The target is a Fur family transcriptional regulator from Acetomicrobium, or possibly one domain of it. The site spans several helices, adjoining strands and nearby loops, and mixes nonpolar side chains with charged ones.

Target sequence: MWNVDEILDKLKTRGYKLTGQRKAIVERLCGRKDHPTAEQLYKELKKDYPTISFATIYSTVQLLEEMGYLQILTIDEKKTHFDPTWAAHAHFFCQKCGRLEDIEMEQEEVDKLKNLSEYRTQSLQVYLYGLCPECNNR

Starting minibinder, 91 residues: RSRAEEMLAQGDGSLDDAKRVLVQARADVYGEGSPSAALLRDVFSHGDTPEELRAFVDDALAIARARPGNPAALEVGEAMRALFTEWERRR

Predicted complex (target, then binder):
């Protein structure tokens, strides 16, 4: 789990200016397991920060991703989702209702997949597509 | 010349054209299916103004310059600023 104060200190050290809005974005993402989108963050933050823009959300999310604190998920073709979980795992996307779930992976499975190629692999994303139990007629 | 530069040269000068060019600049470096390009496309769907796009381009380059050791981010930031500046001059 993120230590918000530690992340904010790291951002400051890297020259990122920490406005109240940018701090609020980091705090709002911390510990999220519901894979929020930029639109969801915007709606949540707009109440306390009426001048917040999508550009500010984007730049903050991109910086977090570049620092390794967050993954930007492209599993949903319609919009990006944000996953502040740093542990390697897979994601499942229901093609009917859009339900997005984390699927745990053992470290041995992660290492096996990273070693499939001759190249030095630095990151791994595993996307699973199908129907969730509620959308599947089993 | 890059695909983003070709798009700018052939574009109609609209704000939507500027957005497409900026997305393509990221795709030229990171790939068409990259998370970076996808996020930018998603964010631009929310009706930004030219002033907001300028602020975004400037912020992205400033961040890239503050983070040594990531030449791809710097390449993208420089490209986006050059492309958007040219778009502004042409509109």
């Amino acid at each position: 789990m993120w230590n918000v104060d530690e992340i904010l200190d790291k951002l400051k050290t890297r020259g990122y200016k920490l406005t109240g809005q940018r701090k609020a974005i980091v705090e709002r993402l911390c510990g999220r397991k519901d894979h929020p989108t930029a639109e969801q963050l915007y709606k949540e933050l707009k109440k306390d920060y009426p001048t917040i823009s999508f550009a500010t959300i984007y730049s903050t999310v991109q910086l977090l991703e570049e620092m390794g604190y967050l993954q930007i998920l492209t599993i949903d073709e319609k919009k990006t989702h944000f996953d502040p979980t740093w542990a390697a795992h897979a994601h499942f996307f229901c093609q009917k209702c859009g339900r997005l779930e984390d699927i745990e992976m053992e470290q041995e499975e992660v290492d096996k997949l990273k070693n499939l190629s001759e190249y030095r692999t630095q990151s791994l994303q595993v996307y699973l597509y199908g129907l969730c139990p509620e959308c599947n007629n089993r | 010349r890059s695909r983003a530069e070709e798009m700018l040269a052939q574009g109609d000068g609209s704000l939507d054209d500027a957005k497409r060019v900026l997305v393509q600049a990221r795709a030229d470096v990171y790939g068409e299916g990259s998370p970076s390009a996808a996020l930018l496309r998603d964010v631009f769907s929310h009706g930004d103004t030219p002033e907001e796009l300028r602020a975004f381009v400037d912020d992205a380059l400033a961040i890239a310059r503050a983070r040594p050791g990531n030449p791809a981010a710097l390449e993208v930031g420089e490209a986006m600023r050059a492309l958007f500046t040219e778009w502004e001059r042409r509109r």

All structures and outcomes described here are computed predictions, and none has been measured. Each variant carries one binder mutation and is compared with the parent, the best design up to that point.

A60Y replaces an alanine in binder helix 4 that has no stable contact with the target. The predicted effect is positive, and the variant becomes the parent. The tyrosine rests against target Y58, while binder R26 stops packing there. The larger ring probably fills space that alanine cannot reach.

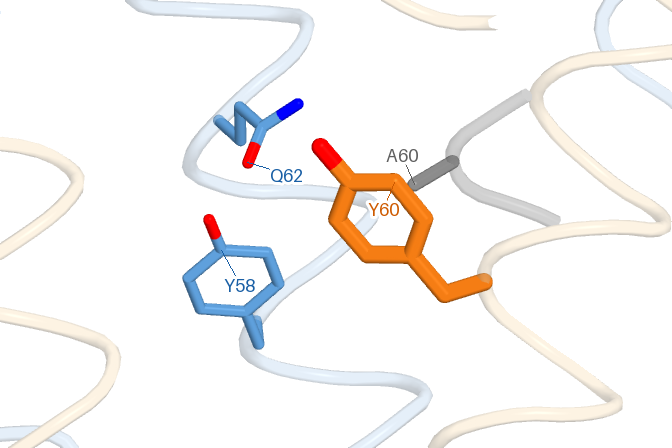
A60Y beside target Y58 and Q62, with the old side chain in gray, the new one in orange and target residues in blue. Dashes in these pictures mark polar contacts in a single prediction; the discussion ignores those that don't recur across predictions.

P68R alters the loop after binder helix 4, where proline only grazes target R14 and G15. The mutation is expected to enhance affinity greatly and is carried forward. Arginine makes equally little contact, so its own interactions do not explain the gain. Elsewhere, binder R67 now meets target G15 and Y16, and binder S36 meets target Q62. Removing proline may let the loop settle differently.

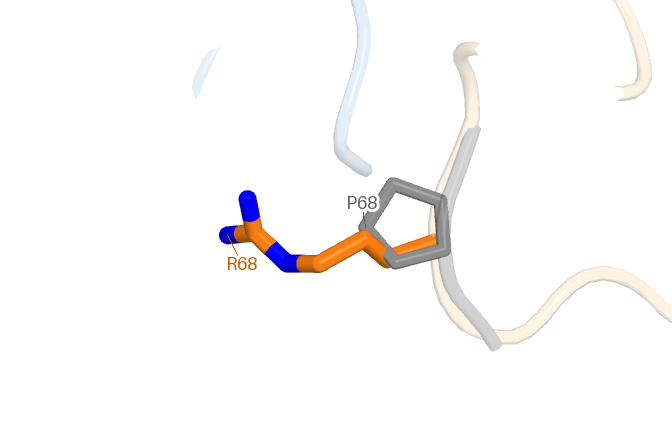
P68R, with the old binder superimposed on the new pose and no target residue near enough to draw.

L40V shortens a leucine in binder helix 3 that lies against target Y58. This variant is predicted to bind far more weakly. Valine makes no lasting contact, the pose shifts, and binder R26 loses its hydrogen bond to target Y58. The side chain appears too short to reach the ring.

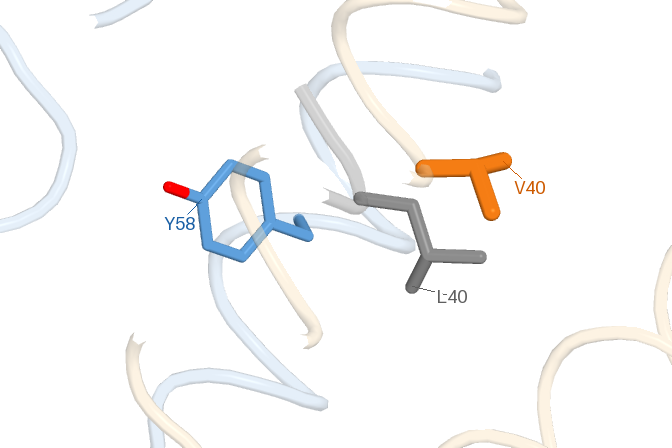
L40V with target Y58.

In binder helix 3, H46K replaces a histidine touching target E39 and F54. Predicted affinity is essentially unchanged, and the parent is retained. Lysine keeps both contacts and adds a salt bridge to target E39, whose benefit may be offset by the cost of desolvating and ordering a flexible, charged side chain.

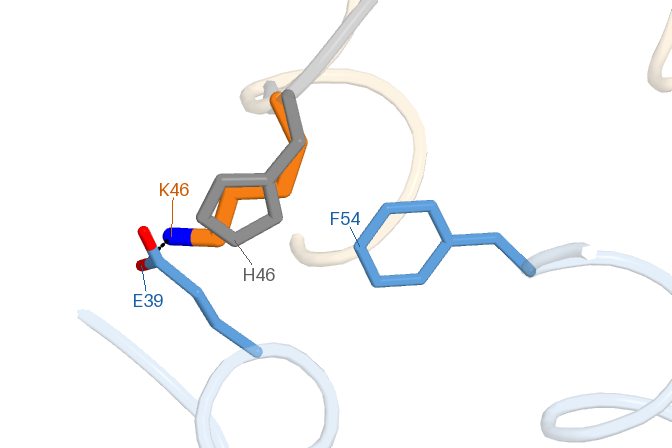
H46K with target E39 and F54.

L39E puts a carboxylate in binder helix 3, where leucine sits among target Y58, V61, I72, T80 and F82. The change is computed to be highly unfavorable. No reliable pose emerges, so new contacts cannot be assigned, but burying a charge in this largely nonpolar pocket is likely to be costly.

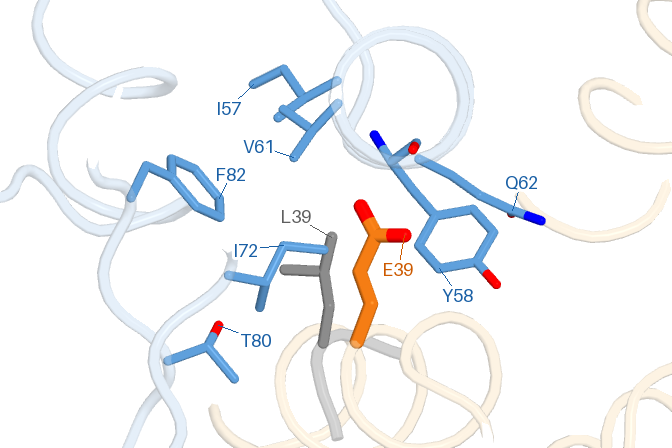
L39E superimposed on the parent pose, with target I57, Y58, V61, Q62, I72, T80 and F82.

H46F places phenylalanine where the binder's histidine meets target E39 and F54. The predicted effect is neutral, so histidine stays. The new ring touches the same residues. Since histidine, lysine and phenylalanine fare alike, side-chain polarity seems to matter little here.

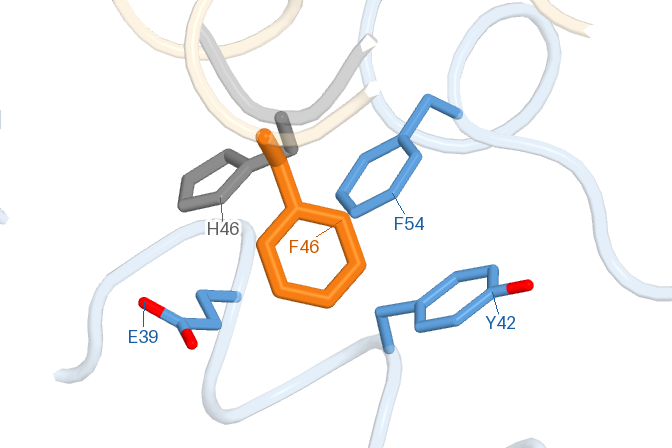
H46F with target E39, Y42 and F54.

R67L removes a binder loop arginine that hydrogen-bonds to the backbone of target R14 and contacts target G15, Y16 and L63. It is predicted to destabilize the complex substantially. Leucine lies against target L63 and E66, and binder D42 loses its bond to the target T80 backbone. Contacts gained elsewhere apparently cannot replace a polar attachment to the target loop.

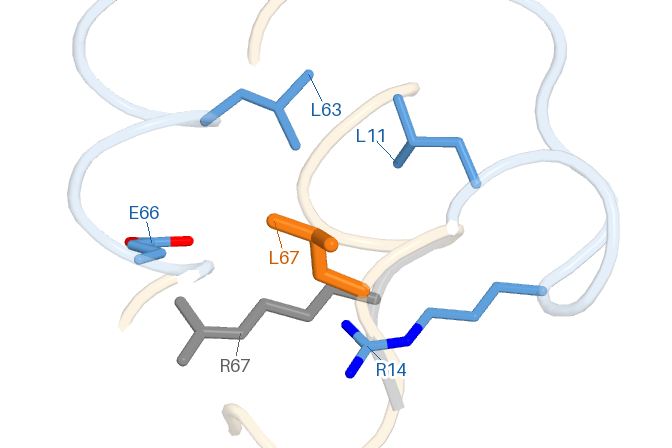
R67L with target L11, R14, L63 and E66, the old binder superimposed on the new pose.

L39V trims the binder leucine that contacts target Y58, V61, I72, T80 and F82. A large reduction in affinity is expected. Of those partners, valine keeps only I72, and the binder shifts. Nonpolar character alone seems insufficient without the length to fill the pocket.

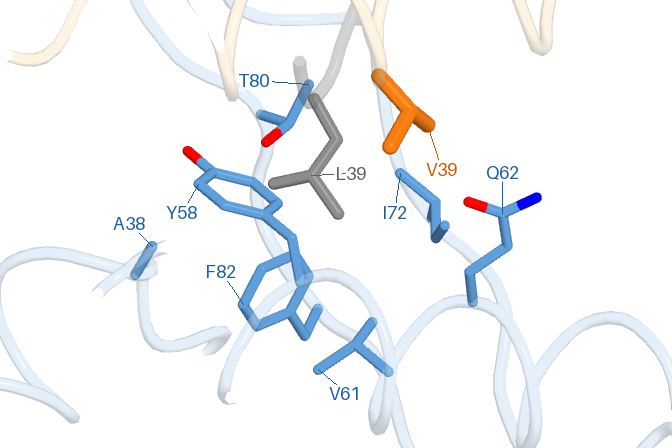
L39V with target A38, Y58, V61, Q62, I72, T80 and F82.

F56W enlarges a ring in binder helix 4 that rests on target F54, A55 and Y58. The predicted effect is strongly negative. Tryptophan retains only target A55, and binder R67 loses its hold on target R14 and G15. The indole is probably too bulky to sit against both target rings.

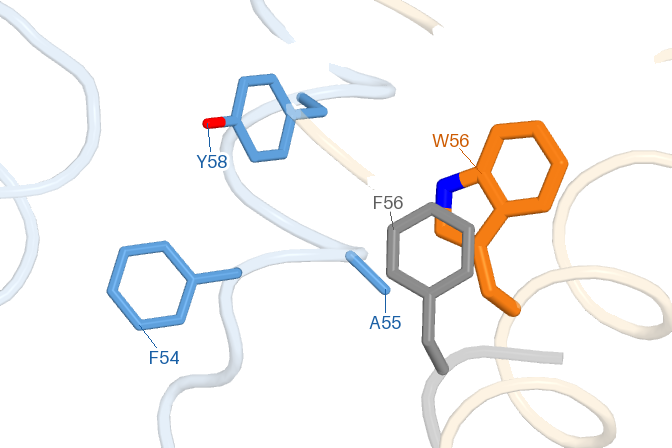
F56W with target F54, A55 and Y58.

L40H exchanges the binder leucine beside target Y58 for histidine. Much weaker binding is predicted. Histidine finds no persistent partner, and the hydrogen bond from binder R26 to target Y58 again disappears. Together with the valine result, this suggests that the position needs both reach and a nonpolar surface.

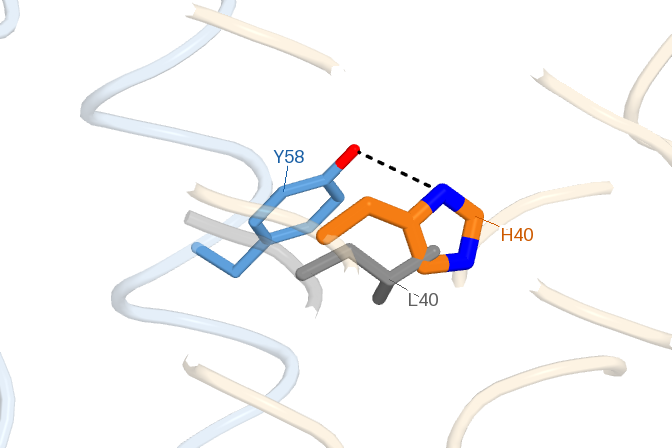
L40H with target Y58.

F56Y adds a hydroxyl to the binder ring that contacts target F54, A55 and Y58. The mutation is computed to be very unfavorable. The pose is too uncertain for contacts to explain why. Tyrosine and tryptophan both add size and a polar group, which a snug nonpolar site may not accommodate.

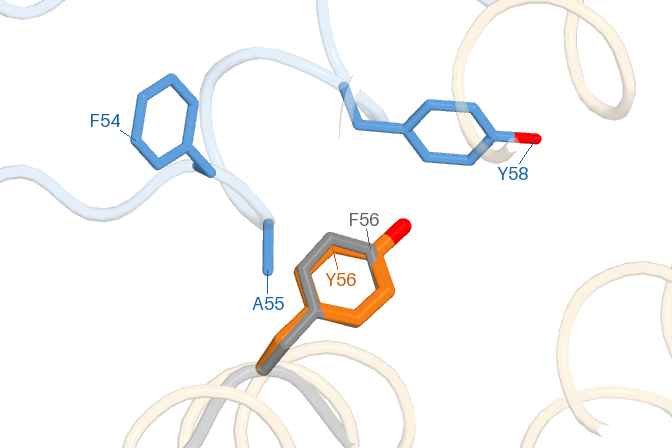
F56Y superimposed on the parent pose, with target F54, A55 and Y58.

R67D reverses the charge of the binder residue that bonds to the target R14 backbone and touches target G15, Y16 and L63. The variant is predicted to bind more tightly and becomes the parent. Aspartate keeps target Y16, hydrogen-bonds to the target K17 backbone and forms a salt bridge with target R22. Binder A66 and N70 now touch target K17 and Y16, respectively, and binder G69 forms a backbone-to-backbone hydrogen bond with target G15. An acid plausibly suits this basic region better than arginine, while supplying the polar attachment that leucine lacks.

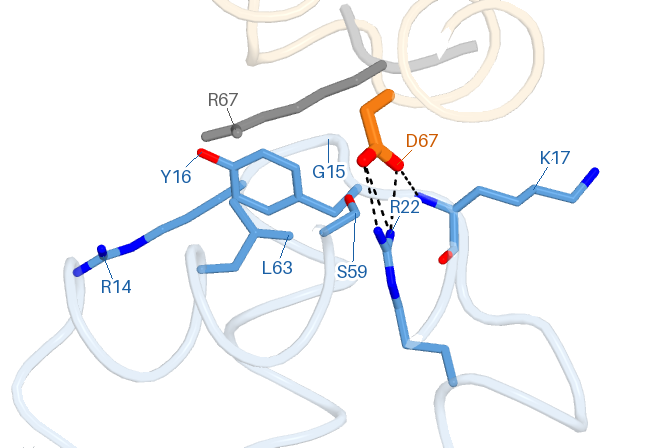
R67D with target R14, G15, Y16, K17, R22, S59 and L63.

D42T changes an aspartate in binder helix 3 that leans on target K79 and hydrogen-bonds to both the backbone and side chain of target T80. It is expected to reduce affinity sharply. No dependable pose is obtained. Threonine presumably lacks the reach and paired acceptor oxygens needed to reproduce those bonds.

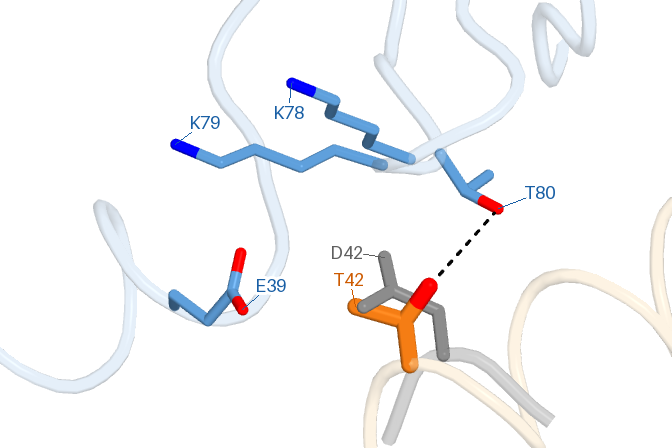
D42T with target E39, K78, K79 and T80.

L39I moves the branch point of the binder side chain nestled among target Y58, V61, I72, T80 and F82. Marked destabilization of the complex is predicted. Isoleucine keeps target Y58, I72 and F82 but misses V61 and T80, and binder F56 loses contact with target Y58. Because the isomers match in size, shape is the likely cause.

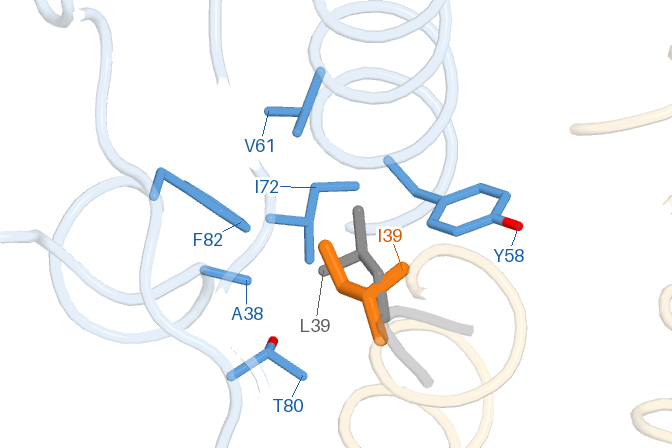
L39I with target A38, Y58, V61, I72, T80 and F82.

D42H substitutes histidine for the binder aspartate that touches target K79 and bonds to target T80. The predicted effect is negative. Histidine stays against target K79 but bonds to the backbone of target K78 instead. This alternative may compensate in part, consistent with a smaller penalty than for threonine.

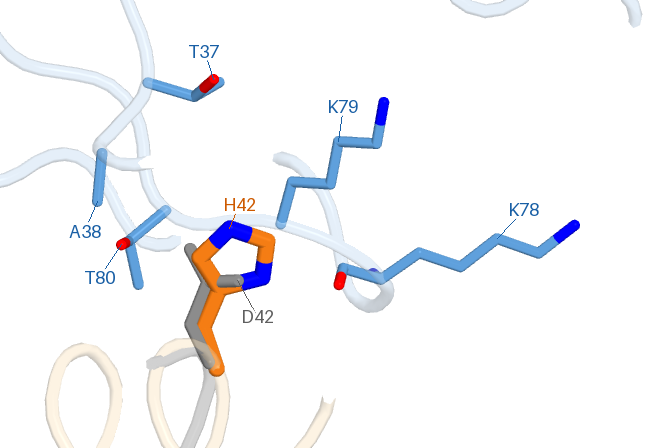
D42H with target T37, A38, K78, K79 and T80.

L39F introduces a ring where the binder leucine meets target Y58, V61, I72, T80 and F82. The variant is predicted to bind much more weakly. Phenylalanine reaches all the same partners, but binder D59, I63 and A66 lose contact with target S53, S59 and K17, respectively. Extra bulk in the pocket may disturb the seating of binder helix 4.

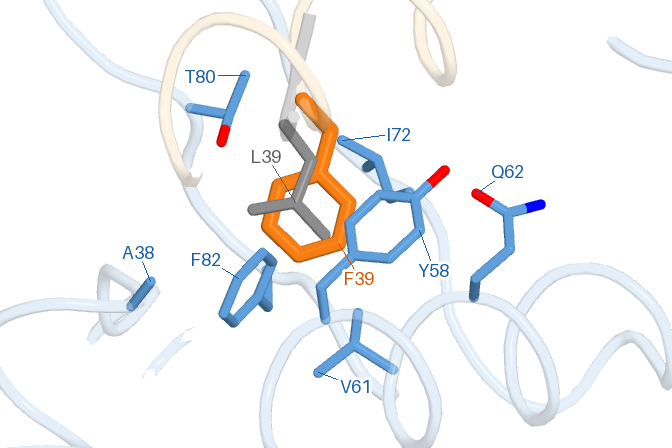
L39F with target A38, Y58, V61, Q62, I72, T80 and F82.

The best design carries A60Y, P68R and R67D. It is predicted to bind far more tightly than the starting design, and its interface is modelled with confidence.

Final sequence: RSRAEEMLAQGDGSLDDAKRVLVQARADVYGEGSPSAALLRDVFSHGDTPEELRAFVDDYLAIARADRGNPAALEVGEAMRALFTEWERRR

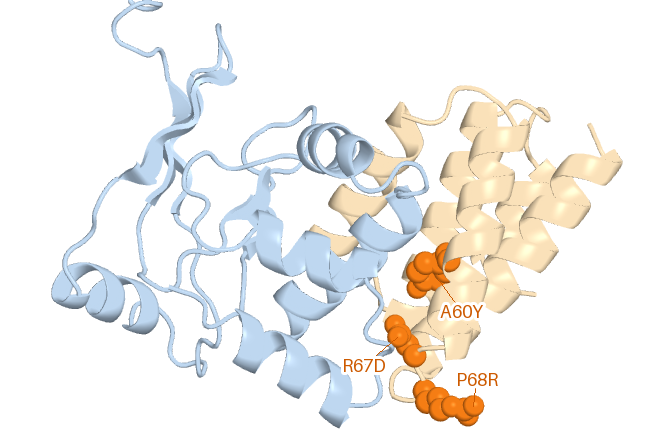
The final complex, with the target in pale blue, the binder in pale orange and the side chains from A60Y, P68R and R67D as orange spheres.

The predictions favor a closely fitted nonpolar core around target Y58. Binder position 39 prefers leucine over the shorter, differently branched, aromatic and charged replacements tried. Leucine at binder position 40 and phenylalanine at 56 support this core, and tyrosine at 60 extends it. Valine or histidine at 40 and larger, more polar rings at 56 are disfavored.

Around the core, the predictions favor aspartate at binder position 42, bonded to target T80, and at 67, facing target R22 and the K17 backbone. Replacements that give up polar attachments at these positions are best avoided. Arginine is preferred to proline at binder position 68, possibly for reasons of loop conformation. Binder position 46 accepts histidine, lysine or phenylalanine, and an added salt bridge there brings no clear predicted gain.